The target is an SCP2 domain-containing protein from Pseudonocardiaceae.

Target sequence: MPDEPELGAFDAFARSIDIGKLDPGQFVRLIETMDMLGKAGTGVELSALRTSTFIRIIEQASVTQLDALMAHAVLRPVVLAELFERMGRHVKPGAPDLVLHWRFTGGCEAGGYDRYQTVIENGQCSSGIVQDRDPRATVTIVPTDFLKVATGNASAPLLFLRGRVKVKGDIPCVANFPNHFDLSSP

Starting minibinder sequence: GKAELREKIAAMNDALEALAELEEVLEESEAGLSEEERARRRRKRRGMVRILERRRAEVRRELERALR

Folding the sequences together gives this model.
């Protein structure tokens, strides 16, 4: 339905917005609007943005804006899924087989966490909410921090030293994990 | 179906309202930029609005055909 000029216009539109000038509610409404249009089949959605544009949005967004987004019950899983999808597309060919479990804080009060699994196997990377494999490590992190680290907009070692990232299991595996991805490519 | 087309139109109406609110906020915040840069940004935002308006018109025509 959308053609290449319309997708380019959407990407250019997204890049024209000074994200930092929005209040948190306006930021959430912008992302919600993209999600609504995508669900309506218009082709205007987070997945239609170039990876560099997606990273720029996270870079420009304040912690308060990202916290508001991650507090939104509908948009939180949409944004996390989009990040994981882009990680899968950008996994390096030589990445080793591994399984990580993620625990994102601020989830359902009863559980306290949203849980995800990332599997790298035979050079392919997939992620989802089903934790059916034995992990080499379990990583507990605030979802805003995860967005920043995964997009290269925060220092994972610094967050770990400050107690913002908890690792149970193979710490060197987690420390090396970002090196298996190249999100700088389109 | 007819219900799906109505949902698309409703979503596009909501999106266009959100973009109009966003435009007002951004124009106020951009007062410190040169007129050239402000005009450039307005053109990009307006371009996206026009694309959505065309898409909405297309979906409305599909709905009209489905109602015949």
């Amino acid at each position: 339905m959308p053609d290449e000029p319309e997708l380019g216009a959407f990407d250019a539109f997204a890049r024209s917005i000074d994200i930092g000038k929005l209040d948190p509610g306006q930021f959430v409404r912008l992302i919600e609007t993209m999600d609504m249009l995508g669900k309506a089949g218009t082709g205007v959605e987070l997945s239609a943005l170039r990876t560099s544009t997606f990273i720029r949005i996270i870079e420009q967004a304040s912690v308060t804006q990202l916290d508001a987004l991650m507090a939104h019950a509908v948009l939180r899983p949409v944004v996390l899924a989009e990040l994981f999808e882009r990680m899968g597309r950008h996994v390096k060919p030589g990445a080793p087989d591994l399984v990580l479990h993620w625990r994102f804080t601020g989830g359902c009060e009863a559980g306290g966490y949203d849980r995800y699994q990332t599997v790298i196997e035979n050079g392919q990377c997939s992620s989802g909410i089903v934790q059916d494999r034995d992990p080499r490590a379990t990583v507990t992190i605030v979802p805003t921090d995860f967005l920043k680290v995964a997009t290269g907009n925060a220092s994972a070692p610094l967050l770990f030293l400050r107690g913002r990232v908890k690792v149970k299991g193979d710490i060197p595996c987690v420390a090396n994990f970002p090196n298996h991805f190249d999100l700088s490519s389109p | 179906g007819k219900a799906e087309l109505r949902e698309k139109i409703a979503a596009m109406n909501d999106a266009l309202e959100a973009l109009a609110e966003l435009e007002e906020v951004l124009e106020e915040s951009e007062a410190g930029l040169s007129e050239e840069e402000r005009a450039r940004r307005r053109r990009k935002r307006r371009g996206m609005v026009r694309i959505l308006e065309r898409r909405r018109a297309e979906v409305r025509r599909e709905l009209e055909r489905a109602l015949r």

Every structure and outcome here is a computer prediction rather than a laboratory measurement.

Q: In the starting binder, our first reference, A18 on helix 1 touches target R29, and M48 on helix 2 rests against target F10 and F13. What do A18Q and M48Y do together?

A: They are predicted to weaken binding and are not kept. The mutant cannot be placed on the target with confidence, so contacts offer no explanation.

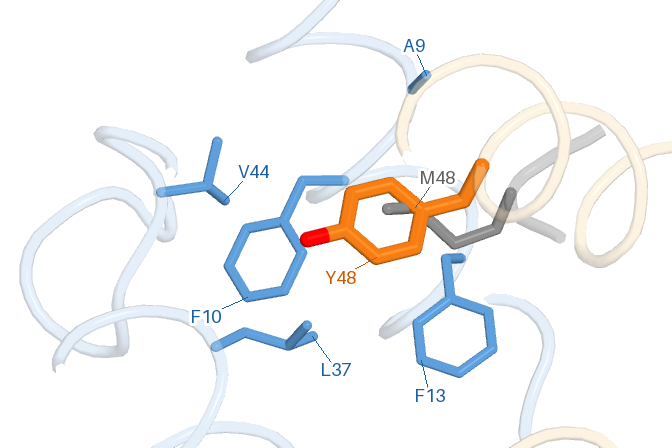
Binder M48Y near target A9, F10, F13, L37 and V44, with the old side chain gray, the new one orange and target residues blue. Dashes in these pictures mark polar contacts in a single prediction; the description keeps to bonds found in a majority of the models.

Q: Binder A18 offers target R29 only a methyl group. How does A18F fare?

A: Predicted binding is greatly improved, and this mutant becomes the reference. F18 lies against target R29 and L30, while binder A11 gains contact with target M36. The broad ring probably covers nonpolar surface that alanine cannot reach.

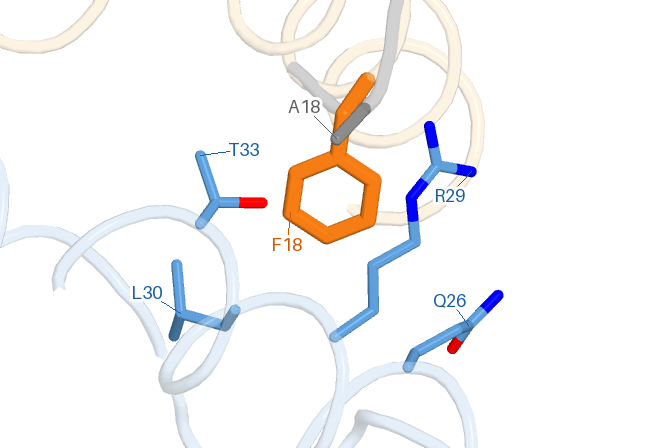
Binder A18F beside target Q26, R29, L30 and T33.

Q: Binder M12, on helix 1, touches target T42, and binder M48 meets target F10 and F13. What follows from M12Y with M48Y?

A: The mutant scores below the reference and is dropped. Both tyrosines keep the old contacts, with Y12 adding target L37 and Y48 adding target A9. However, binder R41 and K44 lose target S16 and A12, respectively, so the stiffer rings may displace helix 2.

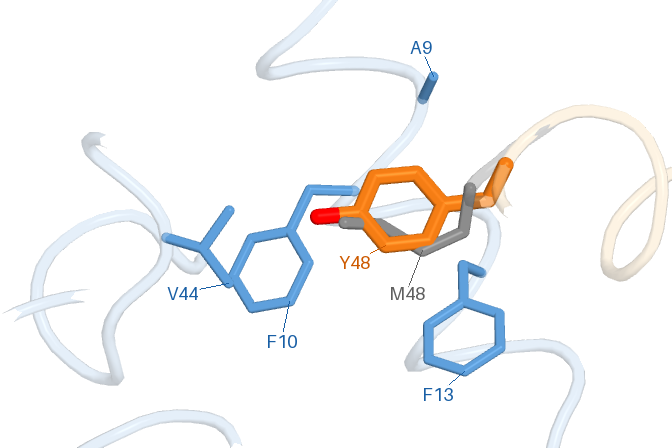
Binder M48Y with target A9, F10, F13 and V44.

Q: Binder A15, on helix 1, sits against target L37, while binder I51, on helix 2, grazes target E6 and A9. What about A15H with I51L?

A: Predicted binding is sharply reduced, and the reference stands. The binder adopts a different pose, in which H15 touches target R29 and hydrogen-bonds to target E32, and L51 has no stable partner. Histidine may be too large for alanine's space, though the pair does not isolate it.

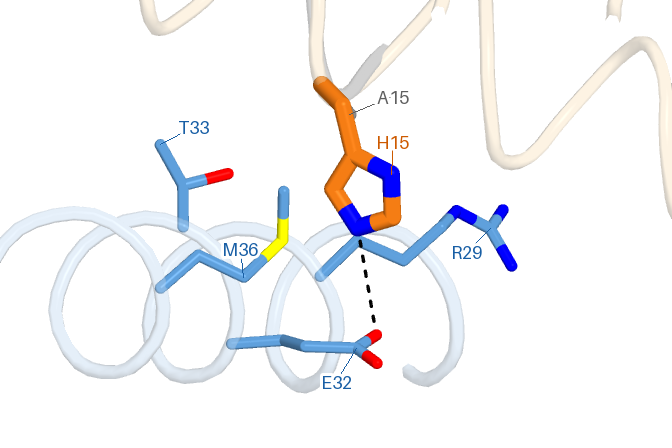
Binder A15H near target R29, E32, T33 and M36, with the old binder overlaid on the new pose.

Q: Binder L26, on helix 1, contacts target I17, and binder K44, on helix 2, contacts target A12 and S16. How do L26M and K44A compare?

A: The pair is predicted to strengthen binding, and both substitutions join the reference. M26 reaches target I17 and D18, while A44 keeps only target A12. Binder L22 gains target F13 and I17, and binder R45 hydrogen-bonds to the backbone of target S16, although binder V25 loses target Q26. A flexible methionine, a smaller residue at 44, or both may let the helices settle closer.

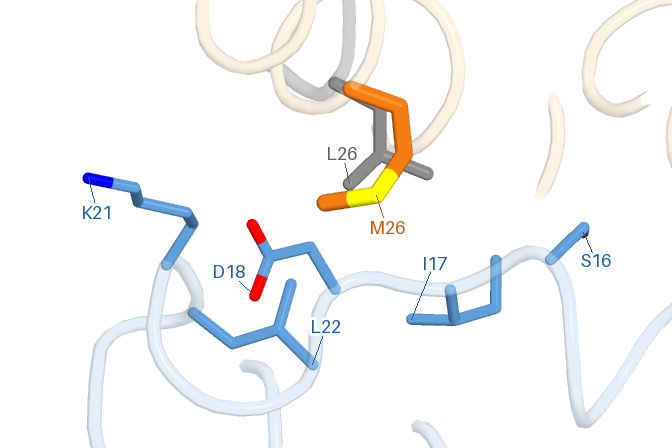
Binder L26M among target S16, I17, D18, K21 and L22.

Q: Binder R45, on helix 2, lies across target F13 and I17 and bonds to the target backbone at S16. What is the effect of R45Q?

A: It is predicted to be harmful, so arginine stays. Q45 retains only target F13, and binder L22 loses target F13 and I17. Glutamine probably lacks the reach to cover this nonpolar patch and also donate the hydrogen bond.

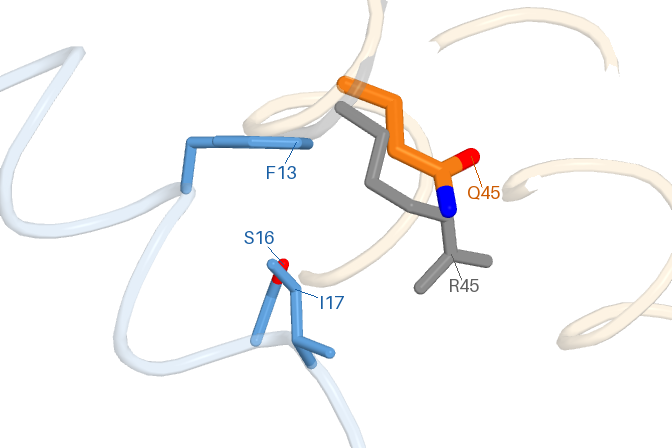
Binder R45Q with target F13, S16 and I17.

Q: Binder L19, on helix 1, meets target F13, and binder R41, on helix 2, meets target S16. What happens with L19R and R41F?

A: This mutant scores far below the reference and is set aside. F41 still touches target S16, but R19 makes no lasting contact, and neighboring contacts rearrange. Putting a charge where leucine met an aromatic ring is the likelier cause.

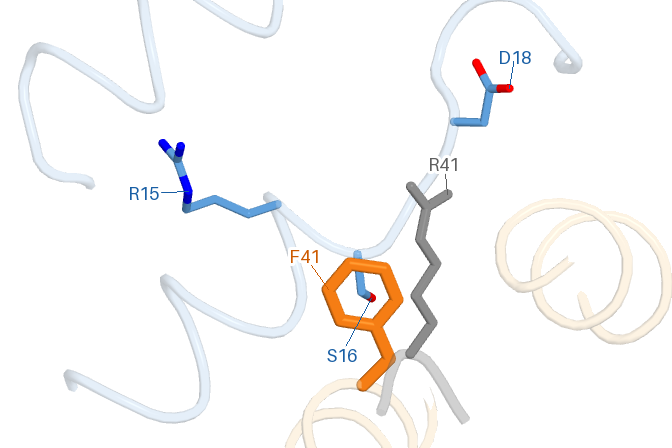
Binder R41F near target R15, S16 and D18.

Q: Binder R45 engages target F13, S16 and I17. Farther along helix 2, R55 forms a salt bridge with target E6, touches target T42 and hydrogen-bonds to its backbone. What do R45K and R55A do?

A: Predicted binding is reduced, and both arginines remain. K45 only brushes target F13, and A55 only brushes target T42. Lysine preserves the charge at 45 but apparently not arginine's fit, and alanine cannot form a salt bridge. Either loss could matter.

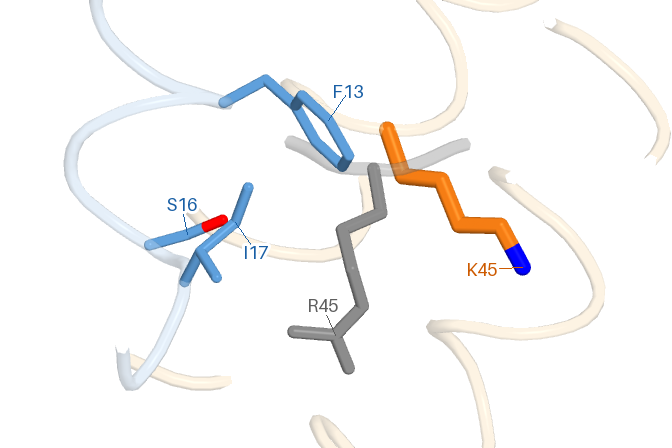
Binder R45K beside target F13, S16 and I17.

Q: Binder M26 contacts target I17 and D18, while binder R55 holds target E6 and T42. How does M26K with R55D fare?

A: The pair is predicted to weaken binding severely and is discarded. Neither new residue keeps a steady hold on the target. Aspartate is probably repelled by target E6, and lysine may suit nonpolar target I17 poorly, despite the acidic D18 next door.

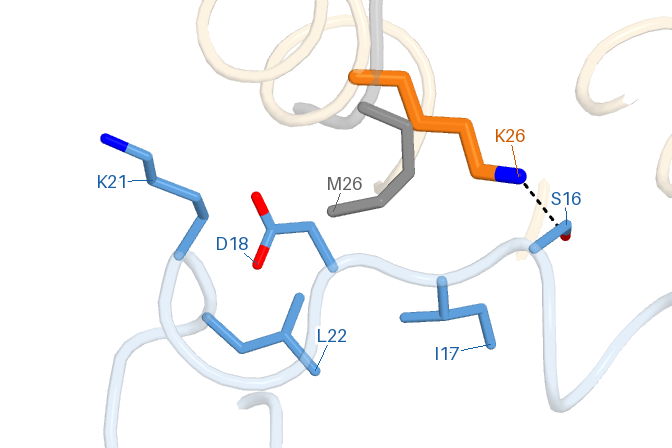
Binder M26K with target S16, I17, D18, K21 and L22.

Q: Binder A11, on helix 1, touches target M36, and binder R41 touches target S16. What comes of A11S with R41T?

A: The mutant scores below the reference, which stays in place. Both contacts survive, but binder L22 loses target F13 and I17, and binder R45 loses its hydrogen bond. A hydroxyl may be a poor partner for target M36, though the contacts do not show which substitution is responsible.

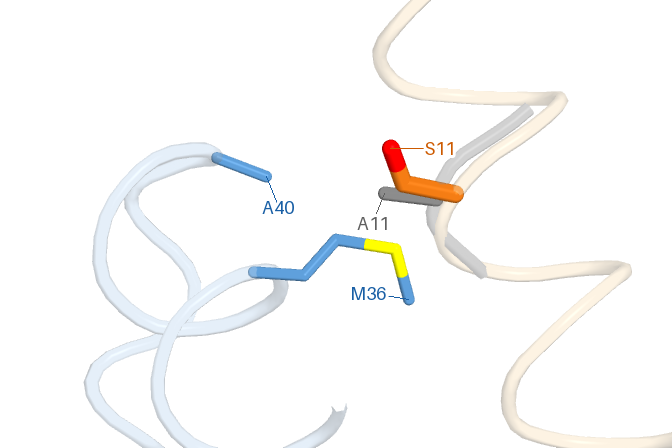
Binder A11S near target M36 and A40.

Q: With binder A11 against target M36 and binder F18 against target R29 and L30, what do A11L and F18S do?

A: Predicted binding is essentially unchanged, and the reference is retained. L11 spreads over target M36, K39 and A40. S18 gives up target L30 but touches target R29 and hydrogen-bonds to target T33. These gains may offset the loss of the ring.

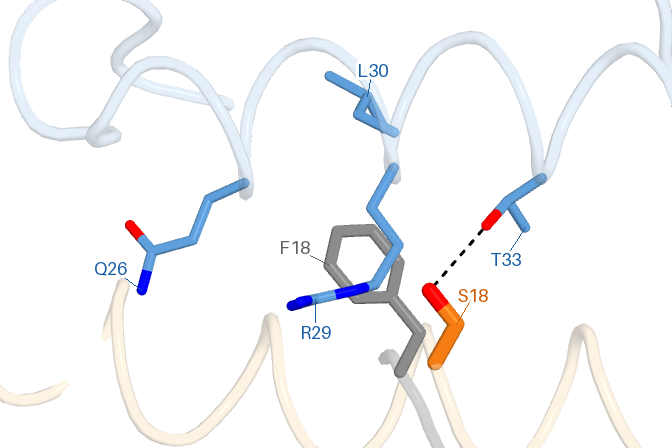
Binder F18S with target Q26, R29, L30 and T33.

Q: Binder M26 lies on target I17 and D18, and binder R55 pairs with target E6 and T42. What about M26Y with R55T?

A: A large drop in predicted binding rules this mutant out. Y26 merely skims target F13 and I17, while T55 touches target T42 without the salt bridge or hydrogen bond. A rigid ring may fit badly at 26, compounding the loss of arginine's polar contacts.

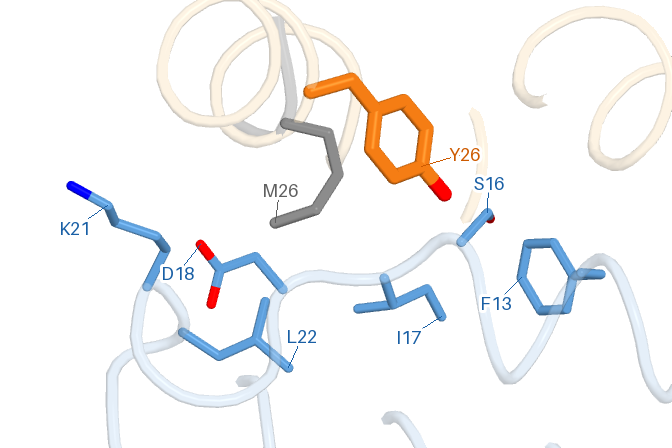
Binder M26Y among target F13, S16, I17, D18, K21 and L22.

Q: Binder A11 meets target M36, and binder F18 covers target R29 and L30. How do A11G and F18I compare?

A: Together they are predicted to be very harmful, and neither is kept. G11 hardly reaches target M36, and I18 makes only glancing contact with target R29 and T33. Both probably reduce buried surface, and glycine may also destabilize the helix.

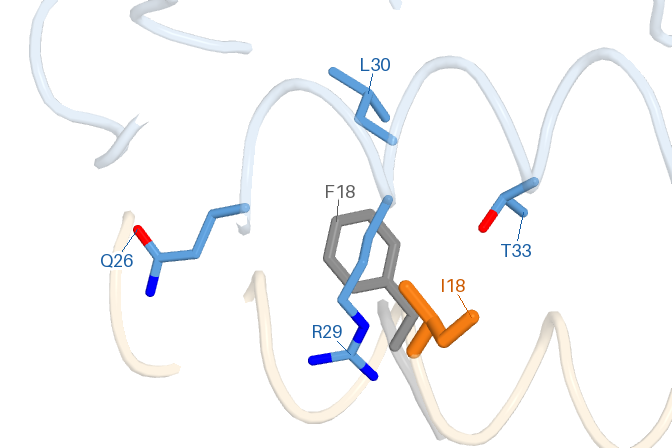
Binder F18I near target Q26, R29, L30 and T33.

Q: Toward opposite ends of helix 1, binder A11 touches target M36 and binder S29 touches target K21. What follows from A11I with S29A?

A: The mutant scores above the reference and replaces it. I11 contacts target M36, L37 and A40, while A29 keeps target K21. The wider nonpolar contact at 11 is a plausible reason, although alanine's preference for helices could also contribute.

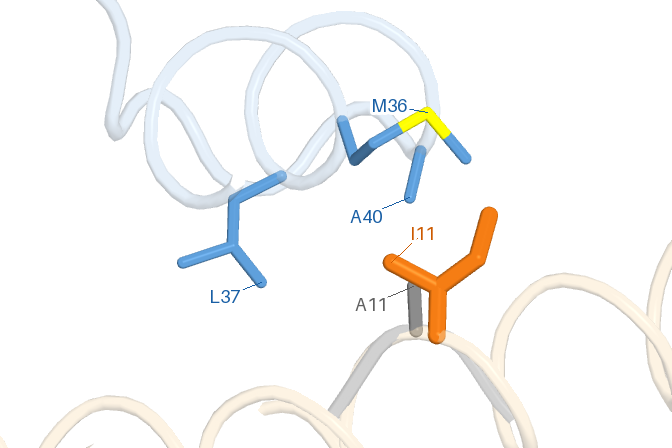
Binder A11I beside target M36, L37 and A40.

Q: On helix 2, binder M48 now contacts target F10, F13 and V44, and binder L52 contacts target L37. What do M48L and L52V do?

A: They are predicted to be harmless but bring no clear gain, so they are not adopted. L48 keeps target F13 and V44, and V52 keeps target L37. This patch seems to tolerate somewhat shorter nonpolar side chains, even though binder R55 loses its salt bridge to target E6.

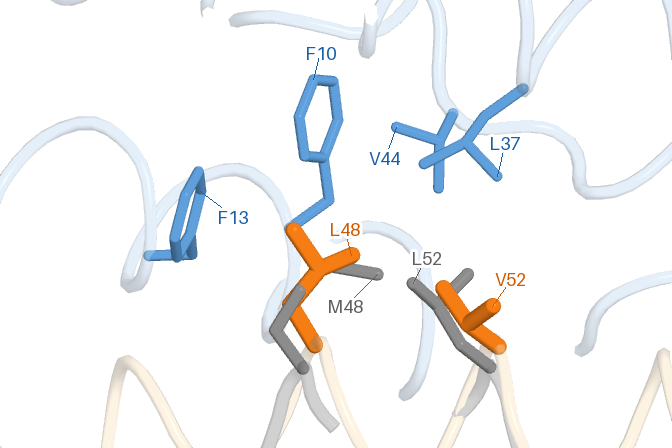
Binder M48L and L52V with target F10, F13, L37 and V44.

Q: In this reference, binder F18 spans target R29, L30 and T33. What does F18I do alone?

A: It is predicted to weaken binding, so phenylalanine stays. I18 contacts only target R29. Being nonpolar is apparently not enough, since the short, branched side chain lacks the ring's reach.

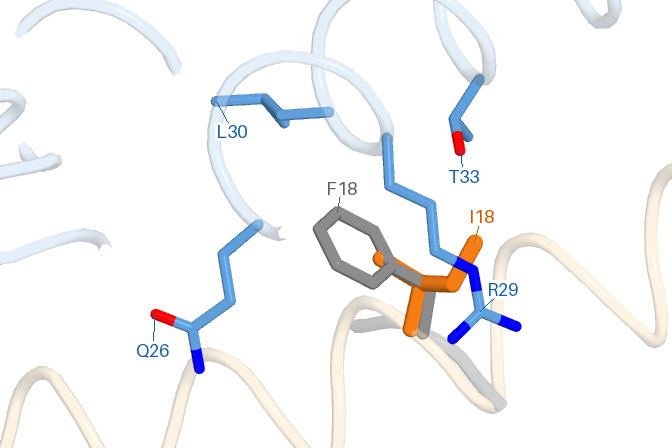
Binder F18I beside target Q26, R29, L30 and T33.

Q: Binder D14, on helix 1, forms a salt bridge with target R29. What happens when D14R reverses the charge?

A: The mutant scores about level with the reference and is not carried forward. R14 only grazes target R29 and M36. The salt bridge probably contributes little, perhaps because water competes for both charges.

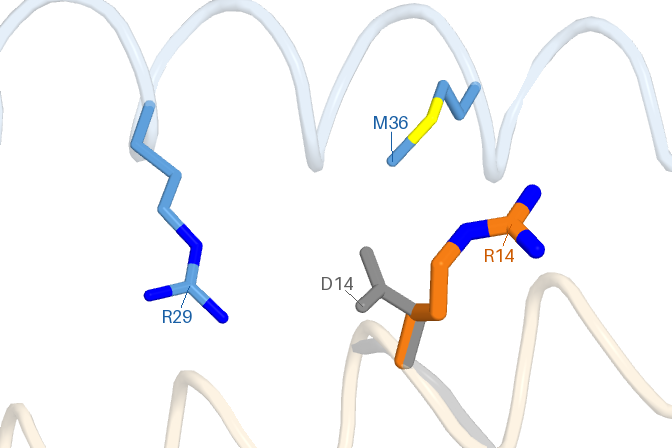
Binder D14R near target R29 and M36.

Q: Binder A15 rests against target L37. How does A15N fare?

A: Predicted binding is reduced, and alanine is kept. N15 hydrogen-bonds to target R29 and touches target T33, but binder I11 loses target L37 and A40, and binder K8 loses target A40. As with histidine, a larger polar residue here seems to disturb how helix 1 sits.

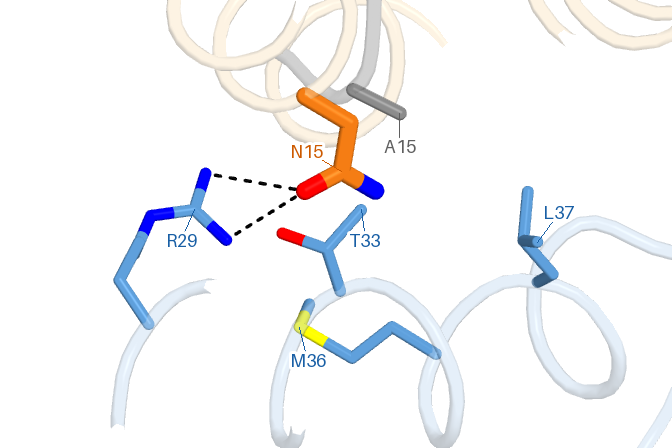
Binder A15N with target R29, T33, M36 and L37.

The best design overall carries A11I, A18F, L26M, S29A and K44A. It scores far above the starting binder, and its interface is predicted with confidence.

Final sequence: GKAELREKIAIMNDALEFLAELEEVMEEAEAGLSEEERARRRRARRGMVRILERRRAEVRRELERALR

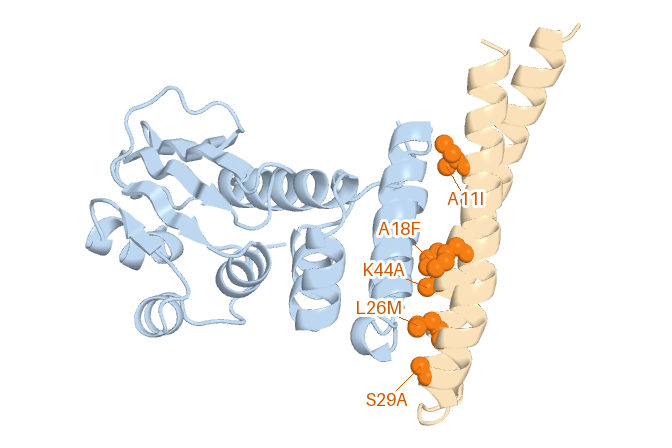
The whole final complex, with the target pale blue, the binder pale orange and side chains that differ from the start as orange spheres.

On binder helix 1, the predictions favor a nonpolar face with carefully matched side-chain sizes. The clearest preference is for phenylalanine at 18, across target R29, L30 and T33. Position 15 does best as a small alanine against target L37. Paired substitutions also suggest a larger aliphatic residue at 11 for target M36 and A40, leucine at 19 for target F13, and methionine at 26 for target I17. Alanines at binder 29 and 44 accompany gains, but their separate effects are unknown.

On helix 2, the predictions favor arginine at 45, which joins binder L22 over target F13 and I17. Methionine or leucine at 48 and leucine or valine at 52 suit the patch around target F13, L37 and V44. Arginine at 55, near target E6 and T42, appears worth keeping, although it is never changed alone.

The predictions argue against larger polar residues at binder 15, isoleucine at 18 and shorter side chains at 45. Less certainly, they disfavor glycine or serine at 11, charges at 19 or 26, tyrosine at 26 or 48, and an acid at 55. A new hydrogen bond is a doubtful trade when it costs nonpolar contact nearby.